# Fitting a nanobody to the helices of a STAS domain

How do you cover a greasy protein surface without stranding the polar groups around it? That is the problem posed by this site on a STAS domain-containing protein from unclassified Acidobacteriota, where largely nonpolar helices run alongside charged and amide side chains. Burying the first kind is usually favorable, while burying the second means replacing hydrogen bonds to water.

Target sequence: MTNIGIKERRVEGVTILDADGQGRICLRFGASTVPLPKAVQSLLEEGQNHILLNLAGVTYIDADGLLELVSTWITLNENGGQIKVVHLTPKLRELMANTKVLTLFEVYENESQAVDSFGNCTFATAQ

Starting nanobody: QVQLQESGGGLVQPGGSLRLSCAASGFLSSYPLLRWYRQAPGEEREFVAFIVPSFGLTNYADSVKGRFTISRDNGKNTLYLQMNSLKPEDTAVYFCVASDSRGRDSWGQGTQVTVSS

Folding the sequences together gives this model.
């Protein structure tokens, strides 16, 4: 089972989760292994309500990975948060569309547009 | 905490069908995510299927797609797995799982399915 690594950064009040790897989303958050839904629950408890998932480094997700995406969306949606996606590869977009998981997510072509969509933009909006 | 009990397992010939049931001590409608997992001897637990009832969203592992169907009844206390065209590789203990909105899982005890001639 191959794990996709996730790195966290912050931009304009949005927490960006950069996913990188080949194969399956079997969660690793930072240096430790934490299920993505649990990681975002911790972010919510820290007051991070706006989550942007960057999938540029991901070309394939198996059924377990799709489950983790759905679980993450449920966790945020039911607890006062928002999750959006940036940089879907064509292959991954088709997979998510065919499984209807895509219907849960707003997808953006670039990070600035995605960050602006949360309404917490200072520099991108000012431009 | 919901308590879950699976039933409907047994011995079946290849190509046969079984319907697994997962009875809950409370309303499954309080659980936004319901799943089936299975575990063969000496193997790790394997995802089989999930349902998000409020959105009518279902998904399946590639190994069972087109053969298995996850559903729940309108009474919302029972989760089902309809298993058709069973193969020897489907032999496993099957578990139902209910996840609350905080990602906390309640697991059933499991029911054995054996596919053998």
């Amino acid at each position: 089972m191959t794990n996709i690594g996730i790195k966290e950064r912050r931009v304009e009040g949005v927490t960006i989760l950069d996913a990188d790897g080949q194969g399956r989303i079997c969660l690793r958050f930072g240096a430790s292994t934490v299920p993505l839904p649990k990681a975002v629950q911790s972010l919510l408890e820290e007051g991070q309500n706006h989550i942007l998932l960057n999938l540029a480094g991901v070309t394939y997700i198996d059924a377990d990975g799709l489950l983790e995406l759905v679980s993450t969306w449920i966790t945020l949606n039911e607890n006062g948060g928002q999750i959006k996606v940036v940089h879907l590869t064509p292959k991954l977009r088709e997979l998510m569309a065919n499984t209807k998981v895509l219907t849960l997510f707003e997808v953006y072509e670039n990070e600035s547009q995605a960050v602006d969509s949360f309404g917490n933009c200072t520099f991108a909006t000012a431009q | 905490q919901v308590q879950l009990q699976e039933s409907g397992g047994g011995l079946v010939q290849p190509g046969g069908s079984l319907r697994l049931s997962c009875a809950a001590s409370g309303f499954l409608s309080s659980y936004p995510l319901l799943r089936w997992y299975r575990q063969a001897p000496g193997e790790e637990r394997e995802f089989v299927a999930f349902i998000v009832p409020s959105f009518g969203l279902t998904n399946y592992a590639d190994s069972v797609k087109g053969r298995f169907t996850i559903s729940r009844d309108n009474g919302k206390n029972t989760l089902y797995l309809q298993m058709n065209s069973l193969k020897p590789e489907d032999t496993a203990v099957y578990f139902c799982v209910a996840s609350d909105s905080r990602g906390r899982d309640s697991w059933g005890q499991g029911t054995q399915v054996t596919v053998s001639s």

All structures and binding effects here come from computation rather than measurement. Residues are numbered sequentially along each chain, not by an antibody scheme. Each trial alters the best nanobody so far, the incumbent, and is compared with it.

## 1. N59H

Problem: N59, in CDR2, only grazes target L66 and T99. What does histidine do here?

Solution: Predicted affinity decreases. H59 reaches target A63 and L66, but a polar ring may be a poor partner for these nonpolar side chains.

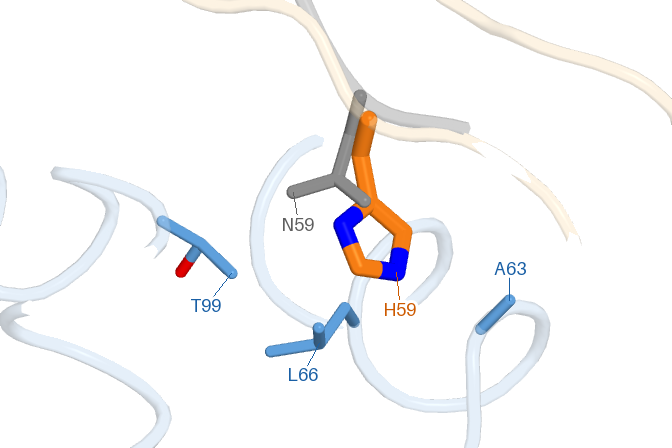
N59H beside target A63, L66 and T99, with the old side chain gray, the new one orange and target residues blue. Here and below, any dashes link polar atoms that lie close in one sampled model; the text counts only contacts that most of the models share.

## 2. L57Q

Problem: L57, in CDR2, rests against target V70 and K100. Can glutamine take its place?

Solution: Predicted affinity decreases, and the complex cannot be modelled reliably. An amide probably substitutes poorly for leucine's branched hydrocarbon beside a valine.

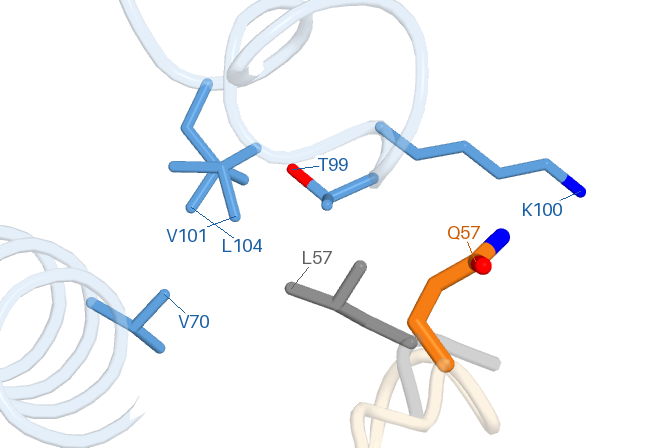
L57Q laid onto the incumbent's pose, with target V70, T99, K100, V101 and L104.

## 3. F55G

Problem: F55, in CDR2, lies against target W73 and L104. What happens when glycine replaces it?

Solution: The substitution decreases predicted affinity. G55 makes no lasting contact, which suggests that the ring usefully covers these two hydrophobic residues.

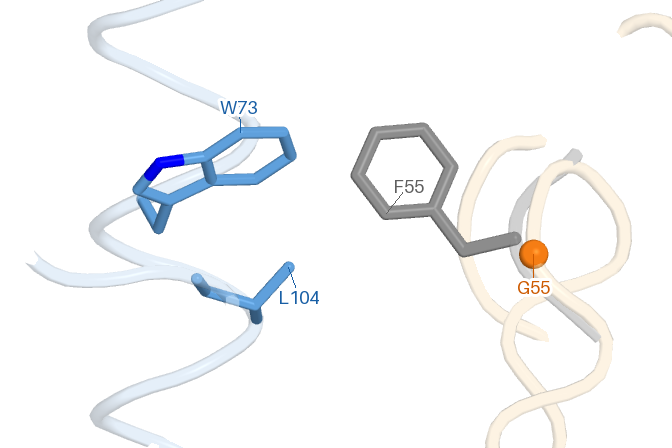
F55G with target W73 and L104.

## 4. L33I

Problem: L33, in CDR1, contacts target L67. Does its isomer behave differently?

Solution: Predicted affinity is essentially unchanged, so leucine stays. I33 touches target L67, S71 and I74, but binder F50 loses target V70, and the backbone hydrogen bond from binder S101 moves from target N79 to T75. Gains and losses may cancel.

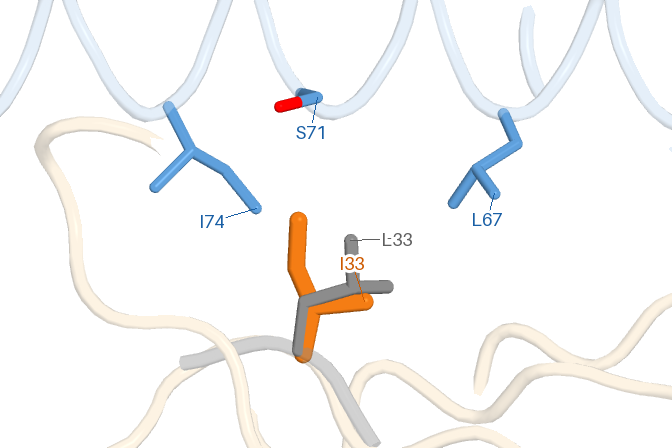
L33I with target L67, S71 and I74.

## 5. S101L

Problem: S101, in CDR3, sits against target E78 and hydrogen bonds through its backbone to N79. How does leucine fare?

Solution: Predicted affinity decreases sharply, and no dependable binding arrangement emerges. A bulky nonpolar group may crowd this polar end of the helix and keep the backbone from approaching.

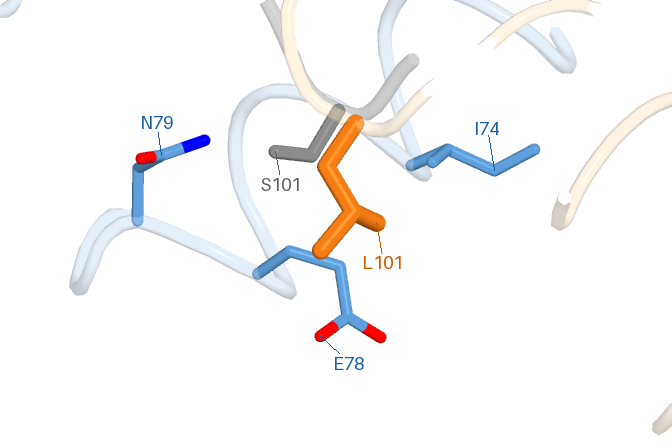
S101L with target I74, E78 and N79.

## 6. R102H

Problem: R102, in CDR3, brushes target Q41 and N79. What if it becomes histidine?

Solution: Predicted affinity holds about steady, and arginine stays. H102 brushes the same pair, so arginine's charge and length seem to add little in this design.

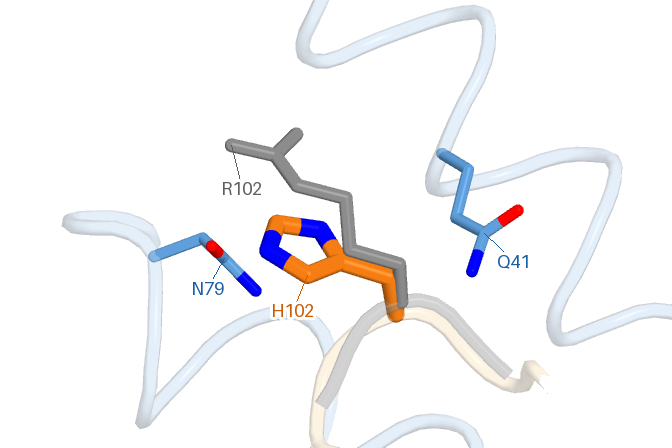
R102H with target Q41 and N79.

## 7. L57F

Problem: Binder L57 still meets target V70 and K100. How does an aromatic side chain compare?

Solution: A large decrease in predicted affinity follows, with the nanobody's placement uncertain. Since glutamine also loses, this spot probably needs leucine's shape as well as its hydrophobicity.

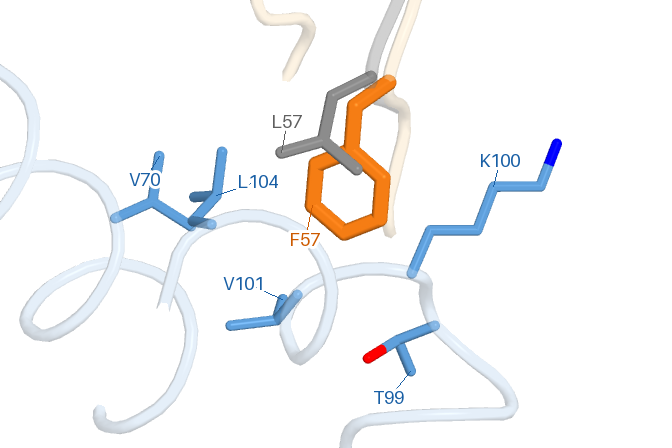
L57F with target V70, T99, K100, V101 and L104.

## 8. N59V

Problem: Binder N59 has only its light contact with target L66 and T99. What does valine change?

Solution: Predicted affinity increases, and N59V joins the incumbent. V59 lightly touches target L66, T99 and V101, while binder F50 gains contact with L66. A compact nonpolar group probably suits these neighbors better than asparagine or histidine does.

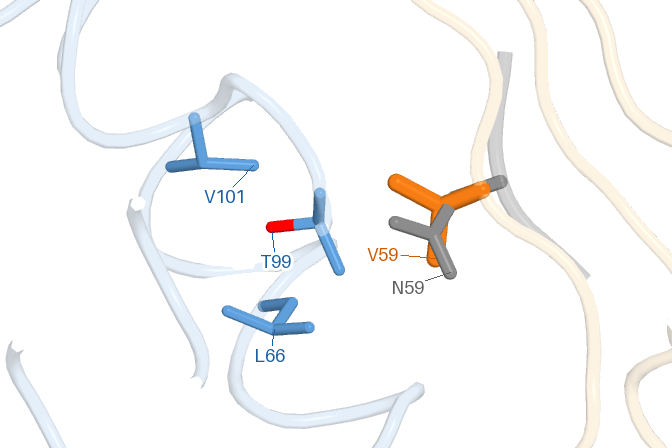
N59V with target L66, T99 and V101.

## 9. F55Y and S101G

Problem: Binder F55 covers target W73 and L104, and binder S101 leans on target E78. What comes of adding a hydroxyl to the first and removing the second's side chain?

Solution: Together they increase predicted affinity, and both are carried forward. Y55 keeps the ring's contacts, while the G101 backbone hydrogen bonds to target T75 and N79. Binder P32 gains target E78, binder L33 gains I74, and binder L57 trades V70 for L104. Glycine may let CDR3 settle closer, but neither substitution can be credited alone.

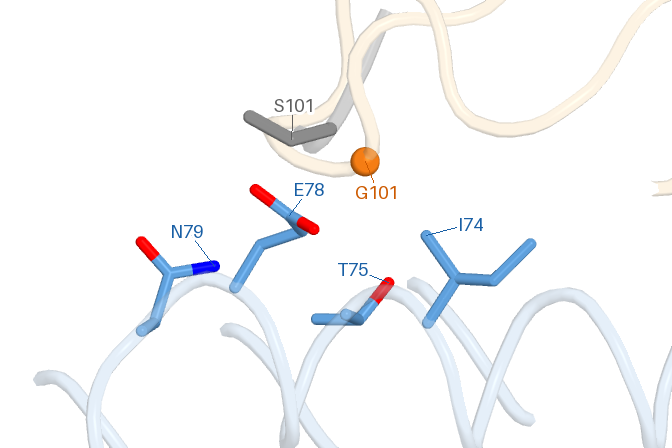
S101G with target I74, T75, E78 and N79.

## 10. P32Y

Problem: P32, in CDR1, now nestles against target I74 and E78. What does tyrosine do in its place?

Solution: Predicted affinity decreases steeply. Despite its size, Y32 holds no consistent contact. Proline's compact ring may both fit the helix and fix the loop's shape.

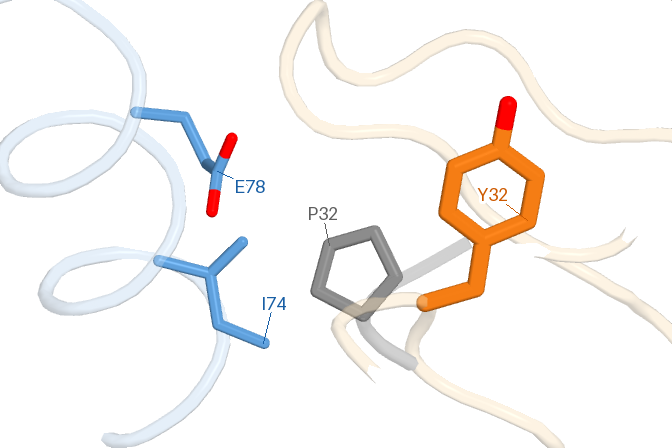
P32Y with target I74 and E78.

## 11. F50H and G103S

Problem: F50, in CDR2, spans target L66, L67 and V70, while G103, in CDR3, skims target Q41. How do histidine and serine compare?

Solution: The pair greatly decreases predicted affinity and leaves the binding mode unresolved. A polar ring on three aliphatic residues is the likelier cause, though this trial cannot separate the substitutions.

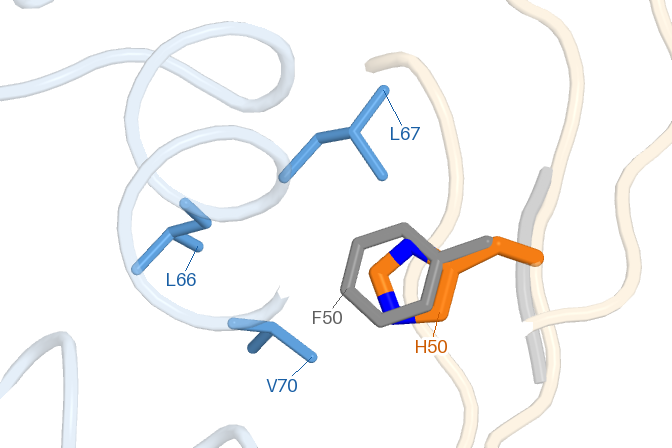
F50H laid onto the incumbent's pose, with target L66, L67 and V70.

## 12. R102I and G103N

Problem: In this incumbent, binder R102 hydrogen bonds to target N79 and the E78 backbone, and through its own backbone to Q41. Binder G103 skims Q41. What do isoleucine and asparagine bring?

Solution: Predicted affinity decreases. I102 rests on target Q41 without those bonds, and N103 grazes target K38. Elsewhere, binder Y37 gains a hydrogen bond to target D64, and binder V52 and L57 gain contacts, while binder P32, L33 and F47 lose some. The missing bonds at 102 may matter, but either substitution could be responsible.

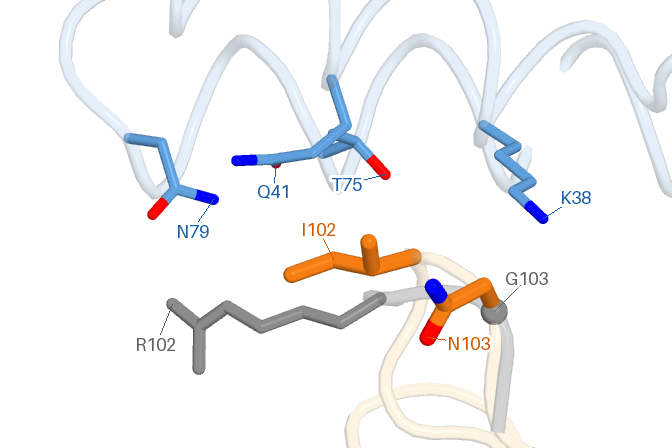
R102I and G103N with target K38, Q41, T75 and N79, the old binder laid onto the new pose.

## 13. V59A

Problem: Binder V59 now sits against target T99. What is the effect of trimming it to alanine?

Solution: The decrease in predicted affinity is large. A59 falls out of regular contact, and binder P32 loses target E78, although binder V52 gains I74. A lone methyl is probably too small to fill the space.

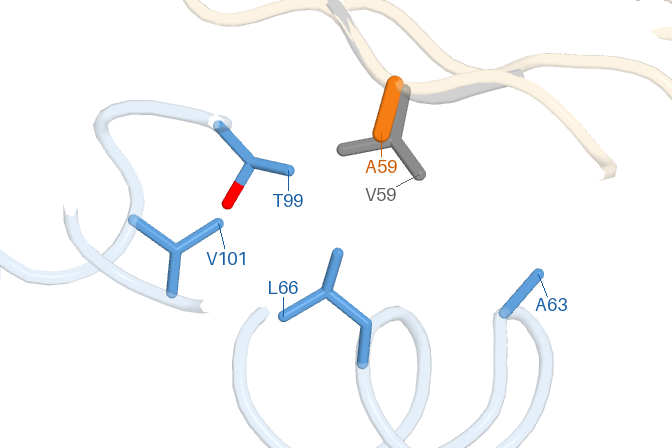
V59A with target A63, L66, T99 and V101.

## 14. F50T

Problem: Binder F50 bridges target L66, L67 and V70. Can threonine do the job?

Solution: Predicted affinity decreases substantially, and the model finds no trustworthy placement. This substitution comes alone, so it points directly to F50, whose broad nonpolar face seems necessary to cover the patch.

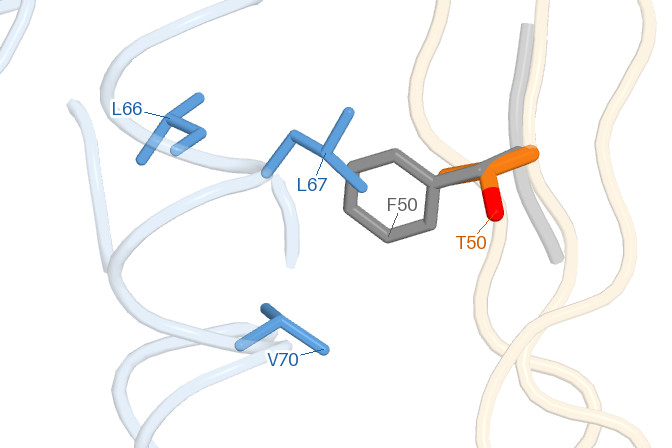
F50T laid onto the incumbent's pose, with target L66, L67 and V70.

## 15. V59M

Problem: Binder V59 contacts target T99. What about the longer methionine?

Solution: Predicted affinity decreases. M59 touches both target L66 and T99, but binder L57 loses target L104. The extra length may disturb its neighbor. Across the residues tried at 59, valine appears to offer the best match of size and hydrophobicity.

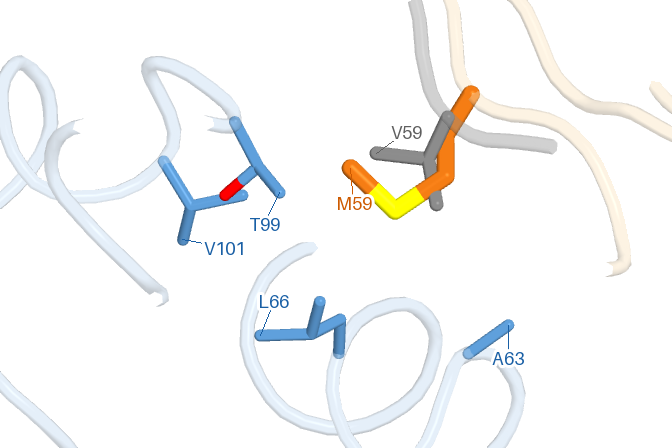
V59M with target A63, L66, T99 and V101.

## 16. G103K

Problem: Binder G103 makes only glancing contact with target Q41. What happens with lysine?

Solution: Predicted affinity increases, and G103K enters the incumbent. K103 has no persistent partner on the target, so the contacts do not explain the gain.

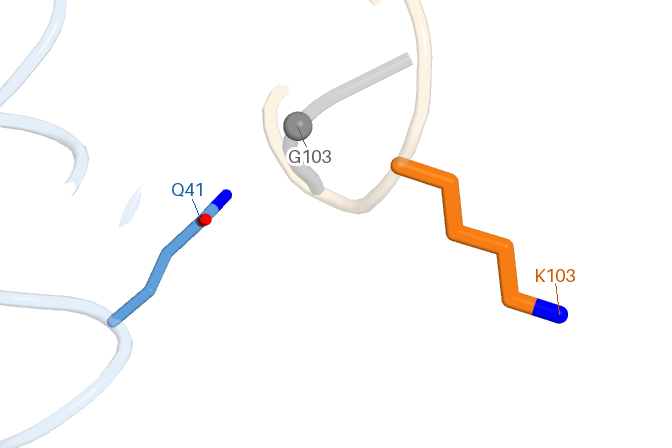
G103K with target Q41.

## 17. S30D

Problem: S30, in CDR1, makes no regular contact with the target. Does aspartate make a difference?

Solution: Predicted affinity stays about the same, and serine remains. D30 also stays clear of the target, probably facing solvent. Binder L33 gains target S71, while binder V59 loses target L66.

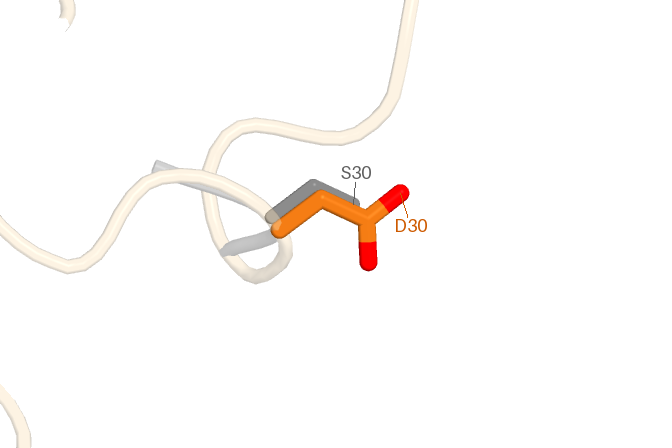
S30D, with no target residue close enough to be drawn.

## The resulting nanobody

The best design carries F55Y, N59V, S101G and G103K. Its predicted affinity is far higher than at the start, and its interface is modelled with confidence.

Final nanobody: QVQLQESGGGLVQPGGSLRLSCAASGFLSSYPLLRWYRQAPGEEREFVAFIVPSYGLTVYADSVKGRFTISRDNGKNTLYLQMNSLKPEDTAVYFCVASDGRKRDSWGQGTQVTVSS

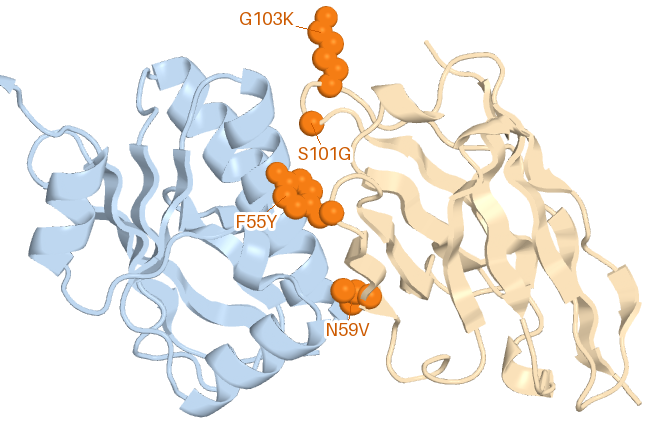
The whole final complex, with the target pale blue, the binder pale orange and side chains that differ from the start as orange spheres.

## What this target wants

The predictions favor a closely fitted hydrophobic core. Binder F50 supplies a broad aromatic face for target L66, L67 and V70, with binder L33, R35 and framework F47 also meeting L67. An aromatic ring at binder 55 covers target W73 and L104. Leucine at binder 57 fits against target K100, V101 and L104, and valine at binder 59 meets target A63 and L66.

Toward the polar end of the helix, they favor compact residues: binder P32 against target I74 and E78, and binder G101, whose backbone hydrogen bonds to target N79. Lysine at binder 103 is favored for reasons the contacts leave open.

The changes to avoid, by these predictions, are polar replacements at binder 50 and 57, loss of the ring at 55, and bulk at 32, 57 or 101. At 59, both shorter and longer side chains lose to valine, so fit appears to matter more than reach.